Side-chain substitutions in a minibinder against a DUF2653 family protein

The site on this DUF2653 family protein from Priestia posed a mixed chemical problem. A binder had to satisfy the backbone hydrogen bonds of an exposed strand while also covering nonpolar and aromatic side chains on nearby helices and loops. All structures and binding effects described here were computed, not measured, and could be wrong.

Target sequence: MMEIKFNEQNVHDSVCEYIAYHEKNVSPYEVSVELCTDDFEEFYARVEFGGYEKTIYTKELIEAIHLNLVDKHNFDRNMLKTEVTFAEGEGIIAFVKVERGLSLVK

Starting 72-residue binder: NNNYLEIKANYLGLKFKIKYGIDEDGYSHLFIDVDGEEVDKLPFKLVSQKDLEEIIELLAEVAKEIKKEKKQ

Predicted starting complex, target first:
């Protein structure tokens, strides 16, 4: 089993890239991201770009993380299971478990 | 440095800690630890799931052979 840790900067940058991927004519560098949690331990991001404001929730946060791995590193999206969490001293982070990542046929 | 992806894997009873990132010279590297033993950084321009699995498998086989030789 393989597990990948996304620290808060990794999560933040993944959201920037995710917004740029889905929005036309938006550079990741012009996306402002604030990672948030509420009283119910829900995780979300407030994003701003090109005069727009938008909130993305845990489902989209996970999609952003998966996009980073699938698009930049050729991971199989069907093998990824992600948990977003808060860690004291580290902020909002994520753990990605890769199923069958090391189940080698030989 | 917070620009590394940190990867943990368990394979053949060995615990791998891998960091993928860009070094001081701007080149992509893997920094690998196997059961607390650091392997020298490995120059690597492209990382994919398959490339990572192959490196882990190779290092595990090397580690197994070293342990066999020490058990004589």
């Amino acid at each position: 089993m393989m597990e990948i840790k996304f620290n808060e900067q990794n999560v933040h940058d993944s959201v920037c890239e995710y917004i740029a991927y889905h929005e036309k004519n938006v550079s990741p560098y012009e996306v402002s991201v604030e990672l948030c949690t509420d009283d119910f331990e829900e995780f979300y991001a407030r994003v701003e770009f090109g005069g727009y404001e938008k909130t993305i929730y845990t489902k989209e946060l996970i999609e952003a993380i998966h996009l980073n791995l699938v698009d930049k590193h050729n991971f199989d999206r069907n093998m990824l299971k992600t948990e977003v969490t808060f860690a004291e001293g580290e902020g909002i982070i994520a753990f990605v478990k890769v199923e069958r990542g090391l189940s080698l046929v030989k | 440095n917070n620009n590394y992806l940190e990867i943990k894997a368990n394979y053949l009873g060995l615990k791998f800690k891998i960091k993928y990132g860009i070094d001081e010279d701007g080149y992509s590297h893997l920094f690998i630890d196997v059961d607390g033993e650091e392997v020298d950084k490995l120059p690597f321009k492209l990382v994919s799931q398959k490339d990572l699995e192959e490196i882990i498998e190779l290092l595990a086989e090397v580690a197994k052979e070293i342990k066999k030789e020490k058990k004589q």

The binder's first strand paired with the target backbone at Met1, Glu3 and Lys5, while its helix lay against target His73, Phe75 and Leu102. Each new design was made from, and compared with, the best so far, called the working design.

The first design combined Leu5→Ile and Ile7→Val in the binder's first strand, where Leu5 had rested on target Phe6 and Ile7 on target Met2 and Ile4. The pair pushed predicted binding sharply downward. No reliable complex emerged. Earlier branching at position 5 or shorter reach at position 7 may have spoiled the fit.

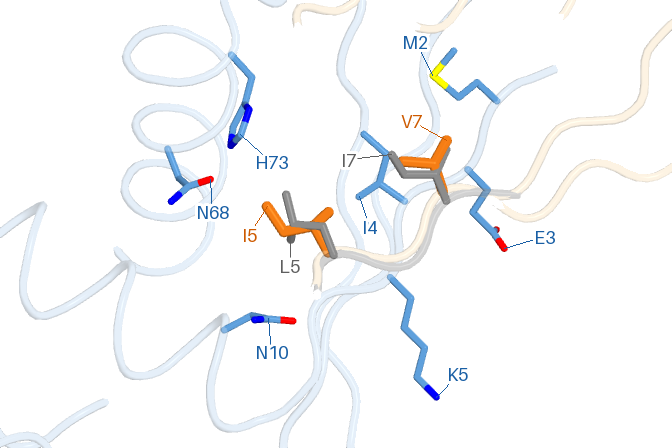
Leu5→Ile and Ile7→Val near target Met2, Ile4 and Lys5, with old side chains gray, new ones orange and target residues blue. Here and below, any dashes link polar atoms that lie close in one sampled model; only those that persist from model to model count as bonds in the text.

Tyr11→Pro in the strand and Glu53→Asn in the helix replaced residues that both lay against target Leu102. Together they greatly decreased the binder's predicted affinity. The binding mode became uncertain. Proline lacks both an aromatic ring and a backbone NH, making it a plausible but unproven cause.

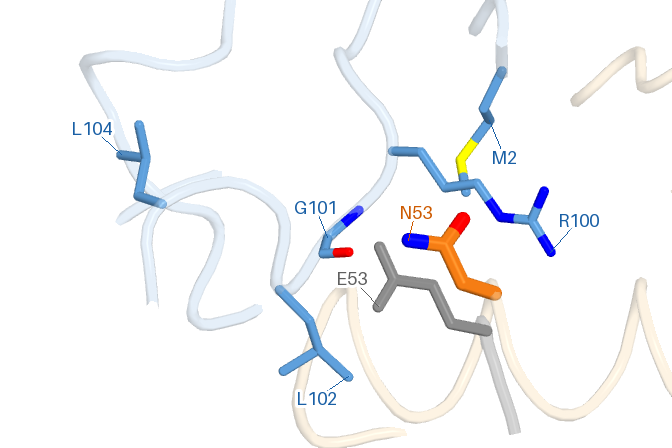
Glu53→Asn near target Met2, Gly101, Leu102 and Leu104.

Ser48→Leu altered a loop residue that grazed target His73 and Asn74, and Glu53→Ser shortened the helix residue on target Leu102. The pair was essentially neutral for predicted binding. Leu48 found no lasting partner, and the binder shifted, drawing Ser53 toward target His73. Tyr11 left target Leu102 and Gln49 left target Phe75, but new packing by binder Leu52 and Ile56 may have compensated.

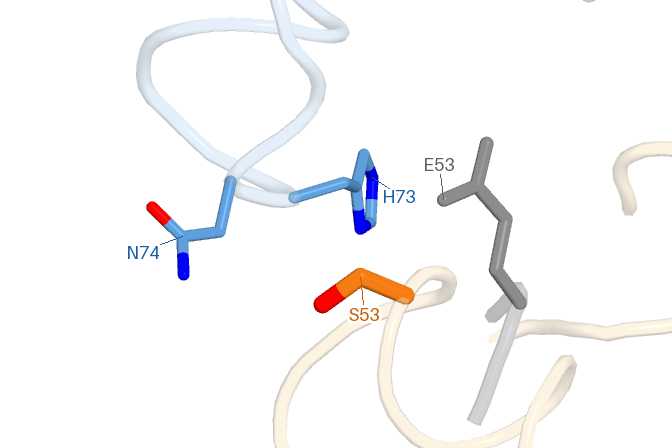
Glu53→Ser near target His73 and Asn74, with the old binder superposed on the new pose.

Val47→Phe enlarged a loop residue that only brushed target Lys72 and His73, while Glu53→Val removed the charge beside target Leu102. Against the working design, the predicted advantage went to the variant, which replaced it. Phe47 packed against target His73 and Phe75 and hydrogen-bonded to His73 through its backbone, while binder Tyr4 gained a backbone hydrogen bond to target Asn10. Val53 made only light contact. The aromatic packing was an attractive explanation, although neither substitution was tested alone.

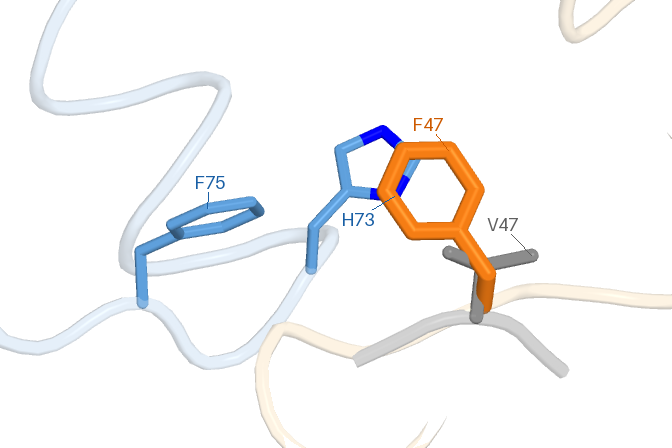
Val47→Phe beside target His73 and Phe75.

Glu57→Ala trimmed a helix residue in marginal contact with target Val105. The modeled grip on the target tightened, and this became the working design. Ala57 remained peripheral, but binder Val53 now settled against target Leu102 and Leu104. Removing a long, charged side chain probably let these nonpolar surfaces meet more closely.

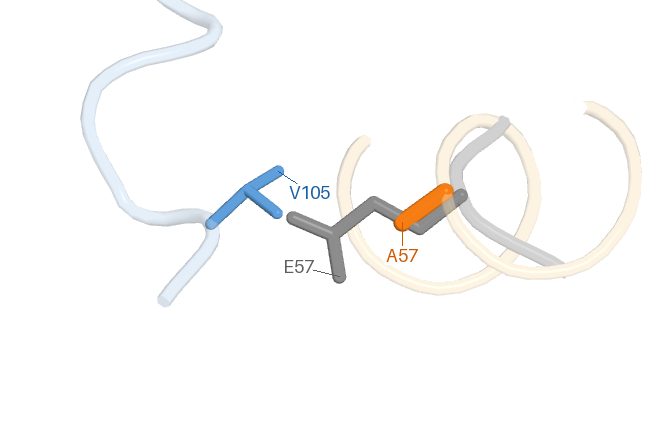
Glu57→Ala beside target Val105.

Asn2→Ser and Leu5→Trp came next. Asn2, in the opening loop, had touched target Gln9 and made a backbone hydrogen bond to target Asn7, and Leu5 had contacted target Ile4 and Phe6. Modeling suggested that the binder lost much of its affinity. Ser2 held no stable contact, whereas Trp5 reached further, to target Asn10, Leu69 and His73. The lost anchor, crowding by the indole, or both could have been responsible.

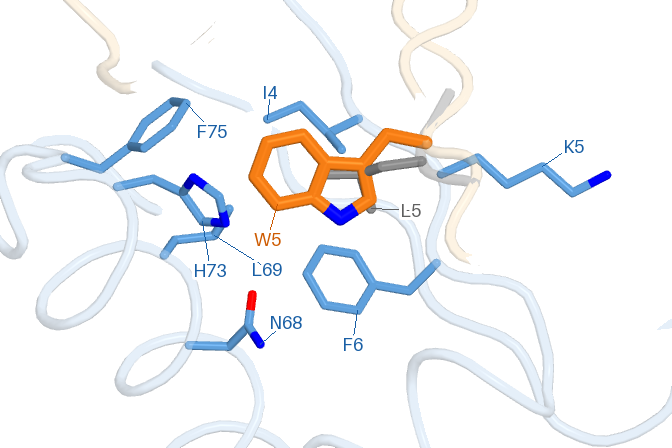
Leu5→Trp among target Ile4, Phe6, Leu69 and His73.

Asn10→Asp changed a strand residue paired with the backbone of target Met1, and Leu46→Asp changed a loop residue lying on target His73. Predicted binding barely moved. Asp10 kept the pairing, which uses only main-chain atoms. Asp46 disengaged from the target, suggesting that the leucine's contact had contributed little.

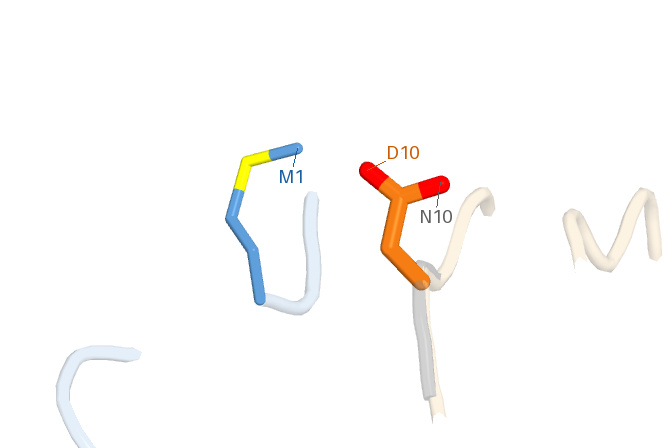
Asn10→Asp beside target Met1.

The same binder positions, facing target Met1 and His73, then received Asn10→Leu and Leu46→Met. These left the computed affinity about the same. Leu10 preserved the backbone bond and Met46 skimmed target Lys72 and His73. Both positions thus appeared tolerant of charged and nonpolar side chains.

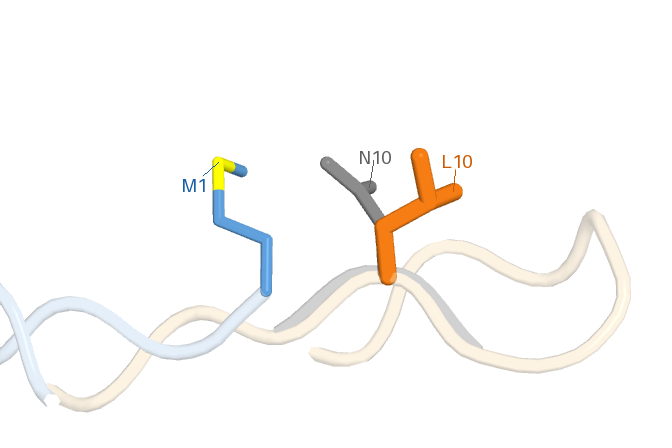
Asn10→Leu beside target Met1.

Leu5→Phe and Glu6→Asp altered the strand where Leu5 met target Ile4 and Phe6, and Glu6 paired with the backbone of target Lys5. The result was a predicted loss for binding. Asp6 stayed paired and Phe5 extended to target Asn10, Leu69 and His73, but binder Asn2 lost its bond to target Asn7. The ring may have displaced the binder's N-terminus, though aspartate's poor strand propensity could also have mattered.

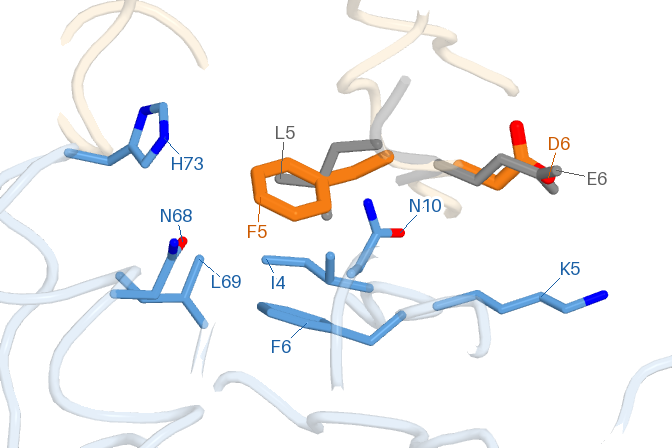
Leu5→Phe and Glu6→Asp near target Ile4, Lys5, Phe6 and His73.

Tyr11→Val, made alone, removed a ring that covered target Leu102 and Val105. The predicted comparison strongly favored the working design. The variant could not be placed on the target with confidence. Valine suits strands well, so the likely problem was that it could not span the surface tyrosine had covered.

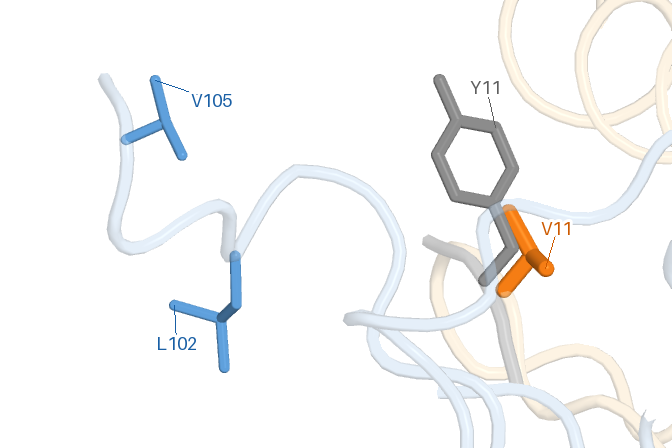
Tyr11→Val near target Leu102 and Val105.

Phe47→Tyr added a hydroxyl to the ring on target His73 and Phe75, and Leu52→Asn made polar a helix residue resting on target Met2. The modeled grip loosened greatly. The binder moved, Tyr47 lost contact, and Asn52 hydrogen-bonded to the backbone of target Lys72. Binder Ile55 reached target Phe75, but Asn2, Tyr4 and Gln49 lost their backbone bonds to the target. Either new polar group may have been unsuited to its largely nonpolar surroundings.

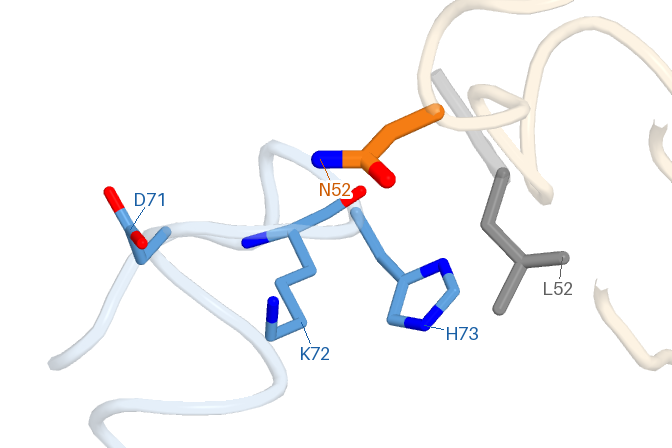
Leu52→Asn near target Asp71, Lys72 and His73, with the old binder superposed on the new pose.

Leu46→Trp and Phe47→Ser moved the loop's aromatic group back one position. Both original residues had packed against target His73, and Phe47 also against target Phe75. Modeling indicated a large loss of affinity. Trp46 reached both target rings, but Ser47 lacked the backbone bond to His73, and binder Tyr4 and Ala9 lost their contacts with target Asn10 and Met2, respectively. A neighboring ring apparently could not stand in for Phe47.

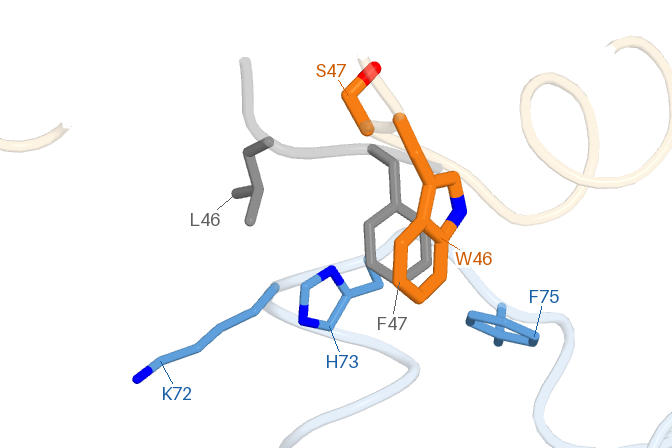
Phe47→Ser and Leu46→Trp near target Lys72, His73 and Phe75.

Glu6→Asp, at the backbone pairing with target Lys5, was next combined with Val53→Leu, where valine had nestled against target Leu102, Leu104 and Val105. The pair drove predicted binding steeply down. The pairing survived, but Leu53 packed only against target Gly101. Leucine may have been too long for this patch, although a cost from Asp6 could not be excluded.

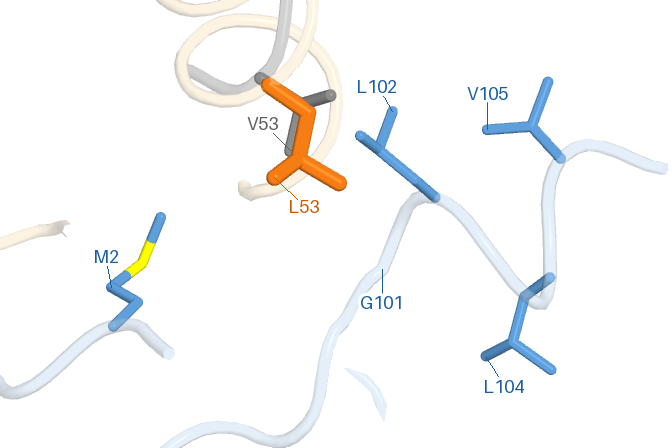
Val53→Leu near target Gly101, Leu102, Leu104 and Val105.

Ile22→Leu in the second strand and Lys67→Arg in the helix involved residues with no persistent target contact. They increased the binder's predicted affinity and were carried into the working design. Neither new residue engaged the target, so the contacts did not explain the gain.

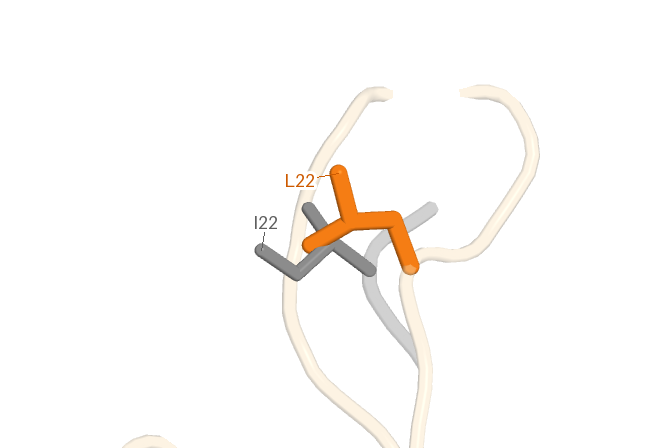
Ile22→Leu, with no target residue close enough to be drawn.

Tyr20→Leu replaced a second-strand residue that lightly touched target His73, and Glu61→Ile replaced a helix residue clear of the target. The pair was a large predicted loss for binding. The contacts at both positions were unchanged, but binder Asn2 lost its bond to target Asn7, hinting at an indirect effect.

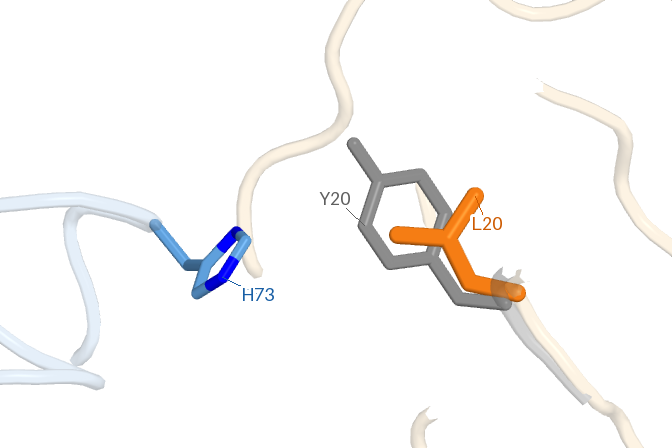
Tyr20→Leu beside target His73.

Lys8→Thr altered a strand residue paired with the backbone of target Glu3, and Tyr11→Val again removed the ring from target Leu102. The working design held a wide predicted advantage. No dependable pose was found. Since Tyr11→Val alone had done the same earlier, little could be inferred about Thr8.

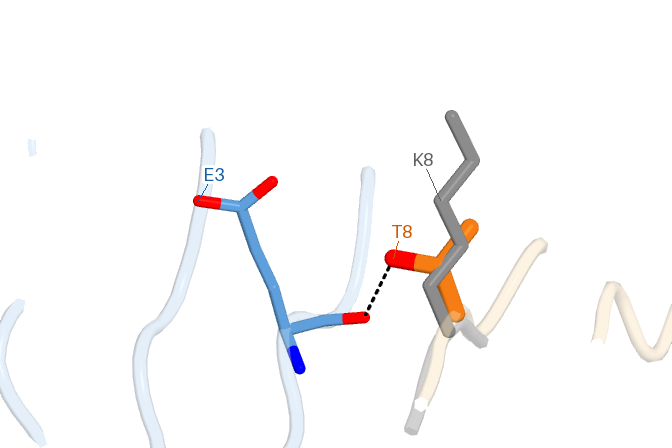
Lys8→Thr beside target Glu3.

Tyr20→Leu, at the light contact with target His73, was also made alone. The modeled grip loosened markedly. Leu20 packed against target His73 and Phe75, and binder Leu22 and Ser28 also reached His73. However, binder Phe47 lost its packing and hydrogen bond there, and Asn2 again released target Asn7. Tyrosine may have supported the arrangement around Phe47, a role the new contacts did not replace.

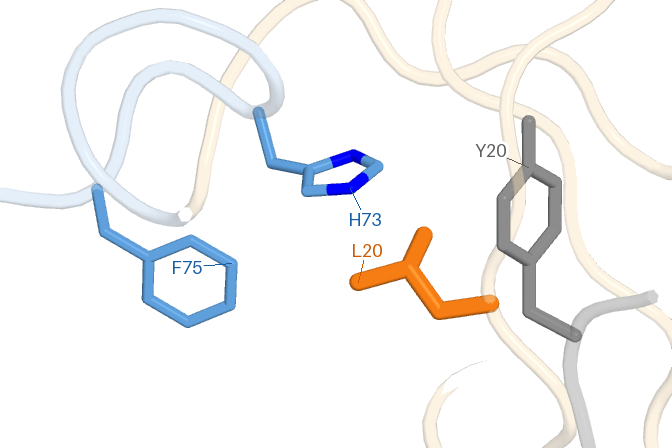
Tyr20→Leu near target His73 and Phe75.

The best design carried Ile22→Leu, Val47→Phe, Glu53→Val, Glu57→Ala and Lys67→Arg. It was predicted to bind far better than the starting binder, with a confidently modeled interface.

Best binder sequence: NNNYLEIKANYLGLKFKIKYGLDEDGYSHLFIDVDGEEVDKLPFKLFSQKDLVEIIALLAEVAKEIRKEKKQ

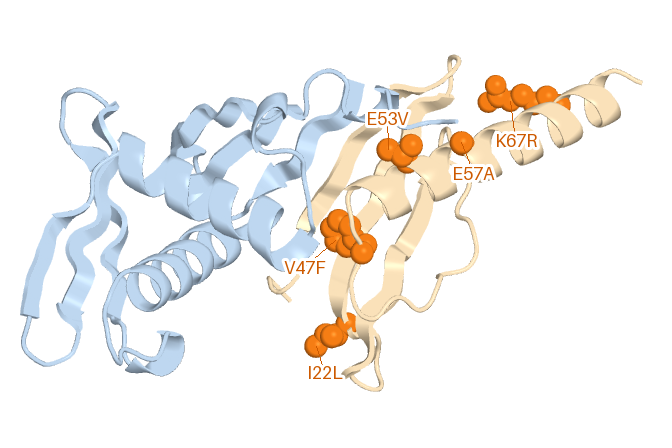
The final complex, with the target pale blue, the binder pale orange and side chains that differ from the start as orange spheres.

Overall, the predictions favored a binder strand paired with target Met1, Glu3 and Lys5, with Leu5 and Ile7 covering target Met2, Ile4 and Phe6, and Asn2 and Tyr4 anchoring the N-terminus. At target His73 and Phe75 they favored Phe47 and the backbone bond from Gln49, with Tyr20 retained nearby and nonpolar Leu52 on target Met2. Around target Leu102, Leu104 and Val105 they favored the large ring of Tyr11, compact nonpolar Val53, Ile56 and a small, uncharged residue at 57. Binder positions 10 and 46 appeared permissive.

The clearest substitutions to avoid were Tyr11→Val and Tyr20→Leu, each strongly unfavorable alone in the predictions. Aromatics at binder position 5, aspartate at 6, hydroxyl-bearing residues at 47, asparagine at 52 and leucine at 53 were also disfavored, though tested only in pairs. Extra contacts brought no predicted benefit when established ones were lost alongside them.